Scientist: The target is bacterial 1,2-phenylacetyl-CoA epoxidase, subunit D: MNTVEDVRDALREVLDPEYPISLVDLGLIRGIEVKGSKAEIKLTYTCMGCPAMDMIQDDVRDRILEMDGIDEVDIEVVWETWSRKDITPLGKKRLKEVGVV

The starting binder is a nanobody, numbered sequentially along its chain: EVQLLESGGGEVQPGGSLRLSCAASGFTVSSAYMSWYRQAPGKQREWVSTISRRGRIYYAESVKGRFTISRDNAKNTLYLQMSSLRAEDTAVYYCATYILGGRGRLDYNRLYWGQGTLVTVKP

Structure prediction before any mutation:
């Protein structure tokens, strides 16, 4: 049986394409629920209309469907405000290491 | 030991083409996010392109339509095919990877860089 934390750990393997930090550490994951073999994920974005949005959703779906015991993934895009304060301490450390902050 | 070795840089005329290679060892390129970055003299390092573990491809707007990232899993090598080169593409190009670790610990987001290869687009 998969837990919310199992799904969150898997999402730490899905990276932002520009910055090699996970969507979790970038603060883009706004909700996770697991209902049997179904994962439901609430995702936000740093910008509206970003061309990579669909590709990021596809990356999330692909990774979560690789989990044993998950056969369905629902992704809901939520329009919650995102700011740099949502980036985790690890995410901030990685941004400095890449040299883009 | 993880190593990334870039090659294929050189001098080229505007409008020309080059193919950069990044030979990887110590991991399998298909199991990691692989990226190209570049740094022009006096500027910050700039992201160029990424290929995800599952083959999804992303480009910076400044290179979209001109650069193509790819990988050869049999040769464990990442490529950047550059075309329609411009003076502003002059930079040292770096291959980079994030090696994903196990749950709950450690340096699962460990960043590795190559030494870089110089691309010069002559005026």
């Amino acid at each position: 049986m998969n837990t919310v934390e199992d799904v969150r750990d898997a999402l730490r393997e899905v990276l932002d394409p520009e910055y090699p930090i996970s969507l979790v550490d970038l603060g883009l994951i706004r909700g996770i629920e697991v209902k049997g073999s179904k994962a439901e994920i609430k995702l936000t974005y740093t910008c509206m209309g970003c061309p990579a949005m669909d590709m990021i959703q596809d990356d999330v779906r692909d990774r979560i469907l690789e989990m044993d015991g998950i056969d369905e993934v629902d992704i809901e895009v939520v329009w919650e405000t995102w700011s740099r304060k949502d980036i985790t301490p690890l995410g901030k450390k990685r941004l400095k290491e890449v040299g883009v902050v | 030991e993880v190593q990334l070795l870039e090659s294929g840089g050189g001098e080229v005329q505007p409008g020309g083409s080059l193919r950069l290679s990044c030979a990887a060892s110590g991991f399998t390129v298909s199991s990691a996010y692989m990226s190209w970055y570049r740094q022009a003299p006096g500027k910050q390092r700039e992201w160029v392109s990424t290929i995800s573990r599952r083959g999804r491809i992303y480009y910076a707007e400044s290179v979209k339509g001109r650069f193509t990232i790819s990988r050869d899993n049999a040769k464990n090598t990442l490529y950047l095919q550059m075309s329609s080169l411009r003076a502003e593409d002059t930079a040292v190009y770096y291959c980079a990877t994030y090696i994903l670790g196990g749950r709950g610990r450690l340096d699962y987001n460990r960043l590795y860089w190559g030494q870089g290869t110089l691309v010069t687009v002559k005026p």

All structures here, and all verdicts on whether binding rises, falls or holds, are computed rather than measured.

Binder D107, in CDR3, only grazes target R94. Should D107S be considered a gain-of-binding variant?

Colleague: No, predicted binding is neutral. The serine brushes target R12 instead, suggesting that the acid contributes little. The starting design remains the running best.

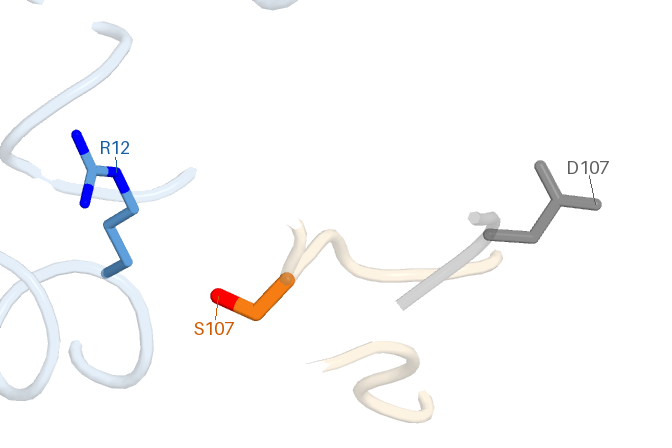
D107S near target R12, with the old binder overlaid on the new pose, the old side chain gray, the new orange and target residues blue. Throughout, dashed lines are the polar contacts of just the one model drawn; the description keeps to bonds found in a majority of the models.

Scientist: In CDR2, R54 lies against target D62 and R63 and pairs with E66, while R56 contacts target M55 and salt-bridges D58, D59 and D62. Does R54K with R56G hurt binding?

Colleague: No, modelled binding is essentially unchanged. The lysine skims target D59 and D62, and the glycine makes no lasting contact. Those salt bridges may gain little over contact with water.

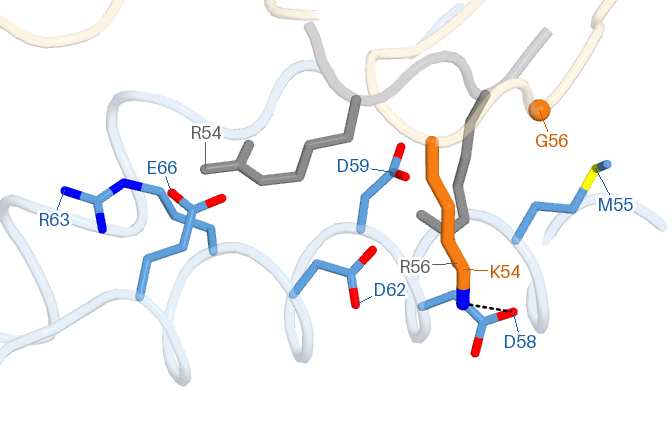
R54K and R56G beside target M55, D58, D59, D62, R63 and E66.

Scientist: Binder S52 lightly touches target D59, as binder Y108 does target L90. How should S52T with Y108G compare with the running best?

Colleague: Likely comparable. Threonine keeps the light touch and glycine has none, while binder Y98 gains a hydrogen bond to target R94 and binder D107 settles against target L90. The ring at 108 seems dispensable.

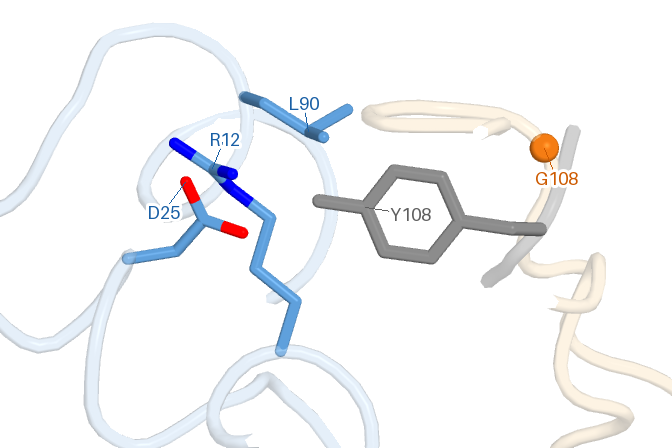
Y108G with target R12, D25 and L90.

Scientist: Binder Y58 rests on target P17, A52 and M55 and hydrogen-bonds to D59. Binder Y98 contacts target L15, P20 and R94, bonding to P20's backbone. Do Y58F and Y98M, plus R56K at the acidic patch, gain binding?

Colleague: No, the prediction is neutral. Both hydrogen bonds go, and lysine salt-bridges only target D62. Phenylalanine keeps the ring's packing and methionine still covers target L15 and P20, so packing may matter more than either hydroxyl.

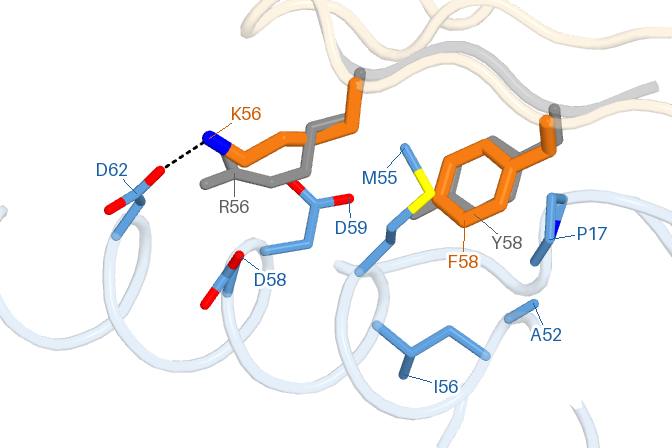
Y58F and R56K among target P17, A52, M55, D58, D59 and D62.

Scientist: Binder T50 sits against target P17 and hydrogen-bonds to its backbone. Binder R53 pairs with target E13, near R63. Do T50Y and R53K hurt, together with Y98I over target L15 and P20?

Colleague: Yes, predicted binding suffers. No reliable pose emerges, so contacts cannot assign blame, though tyrosine may be too bulky for the threonine's place.

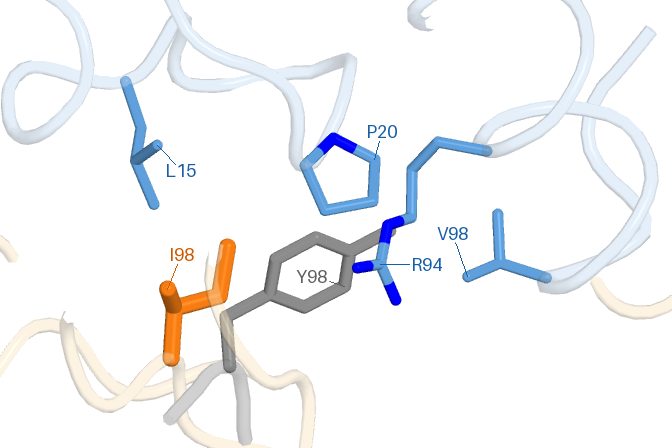
Y98I with target L15, P20, R94 and V98.

Scientist: Binder T50 and Y58 both touch target P17. What is expected of T50A with Y58D?

Colleague: Binding is likely impaired, and the placement is uncertain. Alanine lacks threonine's hydroxyl, and aspartate would replace a ring with negative charge near target D59. Either could be costly.

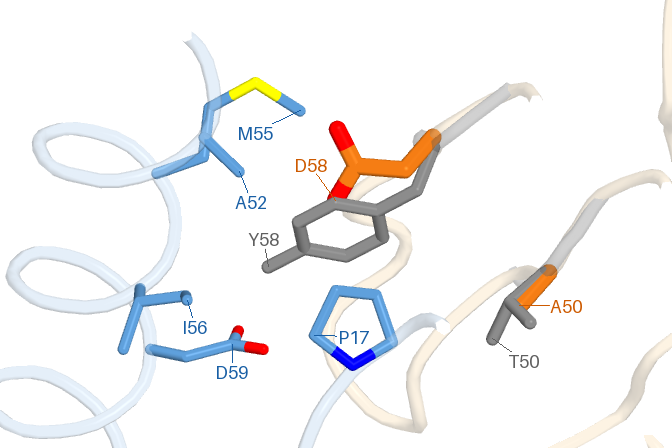
Y58D and T50A overlaid on the earlier pose, near target P17, A52, M55 and D59.

Scientist: Binder R56 bridges to target D58, D59 and D62. Is R56H alone a gain-of-binding substitution?

Colleague: No, it is computed to be neutral. Histidine leans on target D59 without those salt bridges, again suggesting that they are optional.

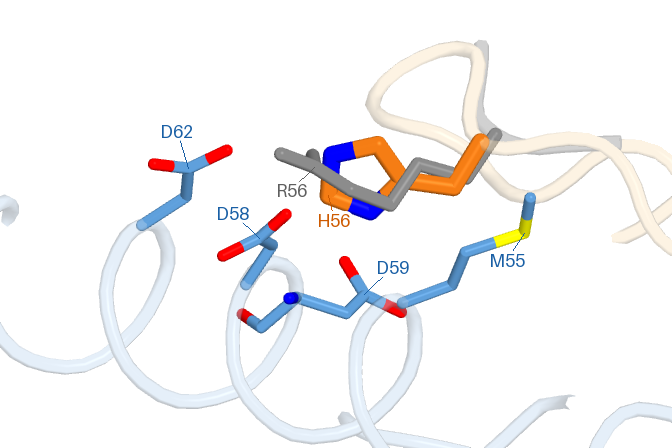
R56H beside target M55, D58, D59 and D62.

Scientist: Binder L111 lies on target E97 and V98, and binder Y98 bonds to the backbone of target P20. Does Y98F with L111I hurt?

Colleague: No, predicted binding holds. Phenylalanine retains only target L15, and isoleucine hardly reaches target V98, while binder Y37 picks up target V100. This region appears to tolerate modest hydrophobic swaps.

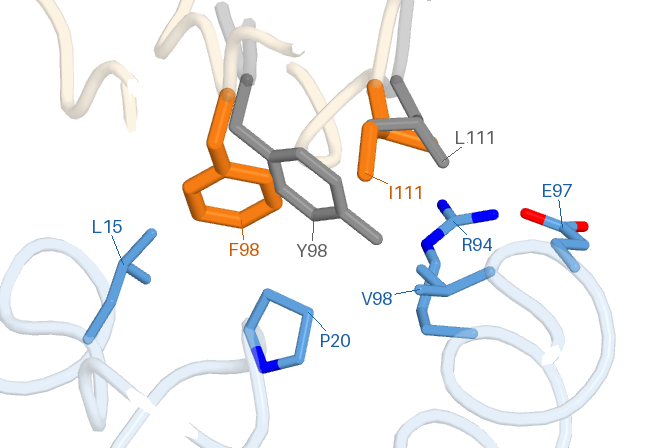
Y98F and L111I with target L15, P20, R94, E97 and V98.

Scientist: Returning to binder D107 and its faint contact with target R94, what is the expectation for D107I?

Colleague: Likely weaker binding than the running best, with no dependable pose to explain it. Since serine is tolerated, this position may prefer a polar residue to a branched hydrophobic one.

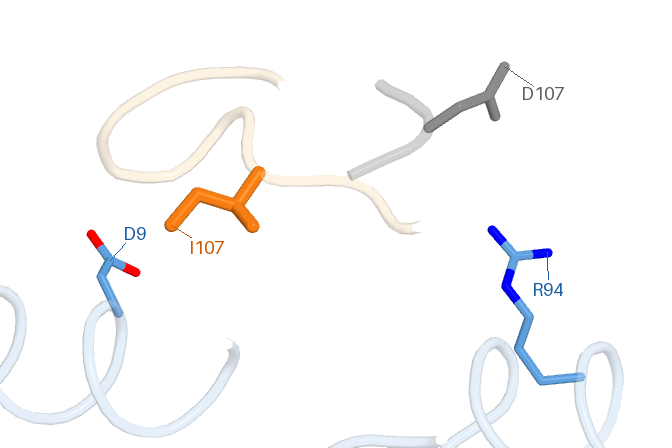
D107I overlaid on the earlier pose, with target D9 and R94.

Scientist: The next candidate also changes the pair touching target P17. Does T50W with Y58E gain binding?

Colleague: No, it is predicted to lose binding. Its geometry is unresolved, but crowding by tryptophan and repulsion between glutamate and target D59 are both plausible.

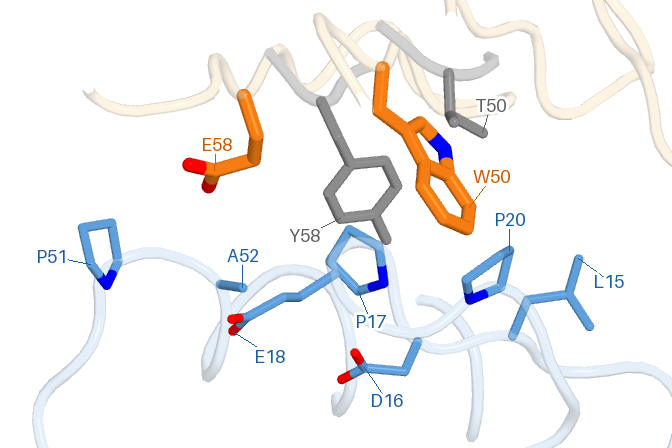
Y58E and T50W near target L15, D16, P17, E18, P20 and A52.

Scientist: Binder T50 holds target P17, binder R56 faces the acidic helix, and binder R110 just reaches target R94. Do T50N, R56Y and R110Q together hurt?

Colleague: Yes, computed binding falls, and no pose can be trusted. Position 50 is a recurring suspect, though this candidate does not isolate it.

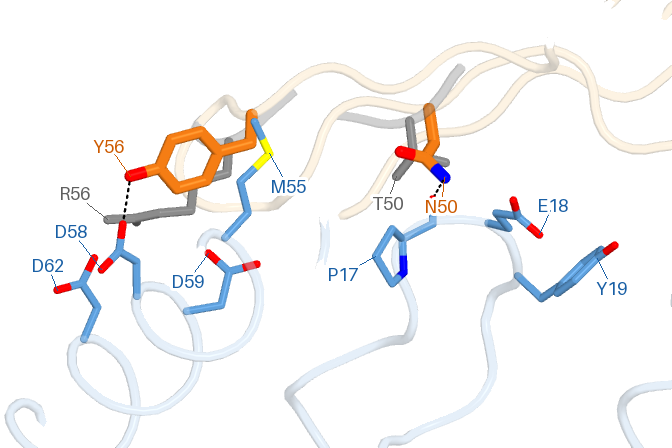
R56Y and T50N with target P17, E18, M55, D58, D59 and D62.

Scientist: Binder S35, in CDR1, has no stable contact with the target. How is S35Y expected to fare?

Colleague: Likely much improved, and it becomes the running best. The tyrosine hydrogen-bonds to the backbone of target D16 and Y19 and nestles against Y19 and P20. Binder L111 also gains target P20. The ring probably fills space that serine leaves empty, while its hydroxyl anchors the target loop.

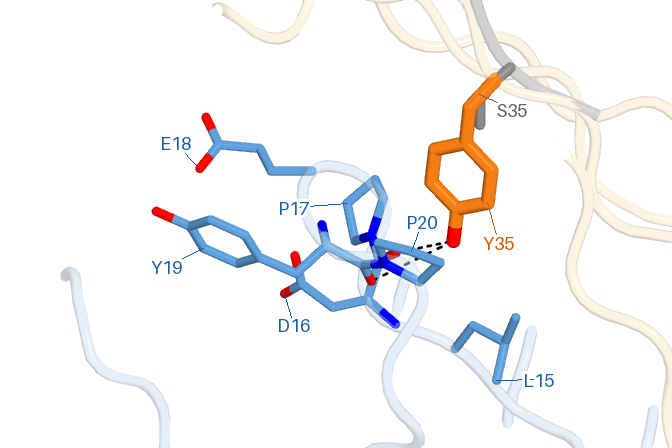
S35Y beside target residues L15 through P20.

Scientist: With Y35 carried forward, binder T50 still bonds to target P17. Should T50E count as a gain?

Colleague: No, modelled binding drops. The pose shifts, placing the glutamate against target M55 and near the like charge of D59, and binder Y33 loses target L15 and D59. This isolates position 50 and suggests that threonine's compact, uncharged, hydrogen-bonding side chain suits it, consistent with every earlier replacement there.

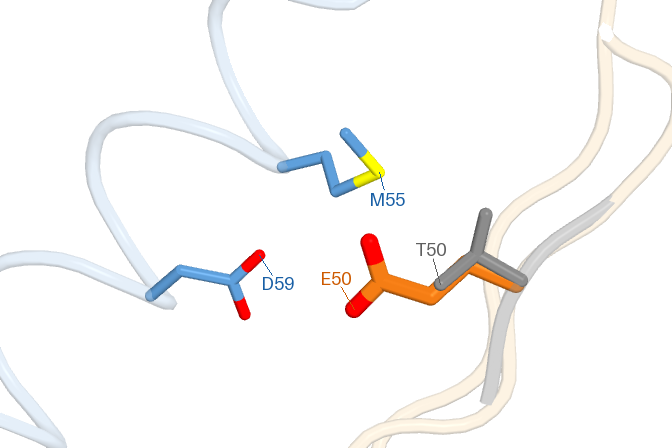
T50E near target M55 and D59, with the old binder overlaid on the new pose.

Scientist: Binder R53 now pairs with target E66 but sits near the positive R63, while binder R54 salt-bridges target D62 and E66. Does R53D with R54F hurt?

Colleague: No, it is predicted to help, and both join the running best. Aspartate pairs with target R63, and phenylalanine spreads over D62, R63 and E66 on that helix. Target D59 trades its hydrogen bond with binder Y33 for one with S52. Charge relief, aromatic packing or both could be responsible.

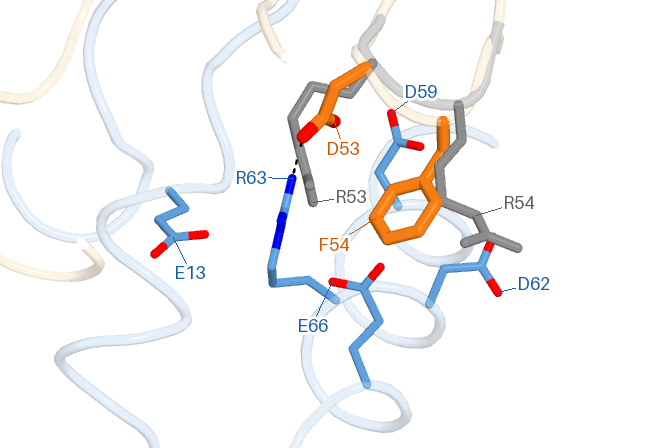
R54F and R53D with target E13, D59, D62, R63 and E66.

Scientist: Binder Y33 contacts target L15 and bonds to its backbone, while binder L106 has no steady partner. What is the outlook for Y33L with L106Y?

Colleague: Likely comparable, so neither is kept. Leucine still touches target L15, without the bond. The new tyrosine meets target L90 and R94, hydrogen-bonding to R94 and the P20 backbone, but binder Y35 loses its packing against target Y19. Gains and losses may cancel.

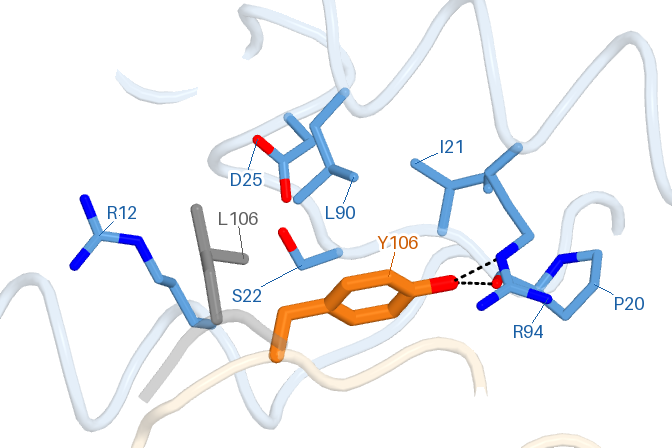
L106Y among target R12, P20, L90 and R94.

Scientist: Binder D53 pairs with target R63, and binder N109 and R110 only skim target R94. Do D53R, N109D and R110D together gain binding?

Colleague: Yes, predicted binding rises, making this the running best. The restored arginine bridges to target E13 and E66, despite nearby R63. Binder D109 has no persistent contact and D110 grazes target R94, so contacts say little about their role, though negative charge may suit that neighborhood. No single substitution can take the credit, but aspartate at 53 is evidently not required.

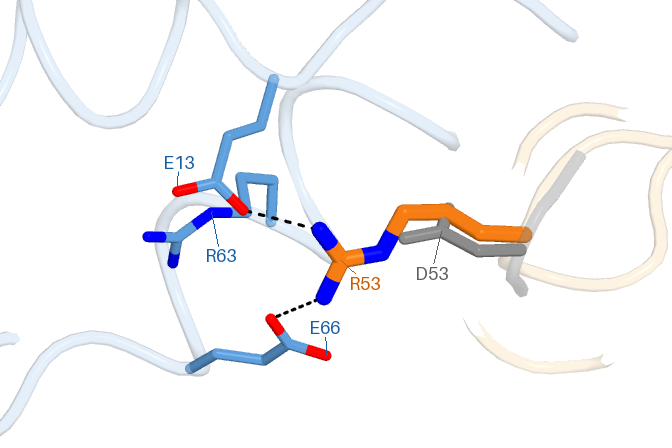
D53R with target E13, R63 and E66.

Scientist: Binder F54 now covers target D59, D62, R63 and E66. Does F54H hurt?

Colleague: Yes, it is expected to weaken binding. Histidine stays against target D62 and R63 and hydrogen-bonds to E66, but binder R53 loses its bridge to target E13. A broad nonpolar face seems worth more here than the added hydrogen bond.

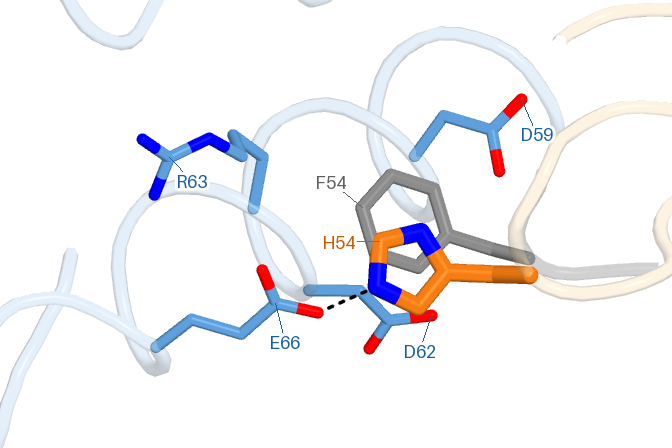
F54H beside target D59, D62, R63 and E66.

Scientist: Which candidate is best overall?

Colleague: The one carrying S35Y, R54F, N109D and R110D, which has a confidently modelled interface and is predicted to bind far better than the start: EVQLLESGGGEVQPGGSLRLSCAASGFTVSSAYMYWYRQAPGKQREWVSTISRFGRIYYAESVKGRFTISRDNAKNTLYLQMSSLRAEDTAVYYCATYILGGRGRLDYDDLYWGQGTLVTVKP

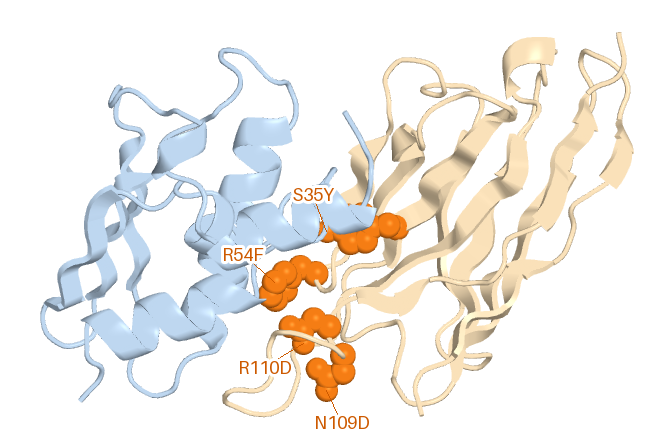
The final complex, with the target pale blue, the binder pale orange and side chains that differ from the start as orange spheres.

Scientist: What does this target want from a binder?

Colleague: The predictions favor a close grip on the target loop from L15 to P20, combining packing with hydrogen bonds to its backbone. Tyrosine at binder position 35 has the clearest support, followed by threonine at 50, with Y33 and framework Y37 and W47 lining the same loop.

Against the target helix from M55 to E66, they favor phenylalanine at binder 54 and probably an aromatic ring at 58. Binder 56 is permissive despite its salt bridges, 98 accepts methionine or phenylalanine in the combinations tried, and R53, D109 and D110 are supported only as a set.

They argue against replacing binder T50, placing acids at 58 near target D59, and using histidine at binder 54 or isoleucine at 107.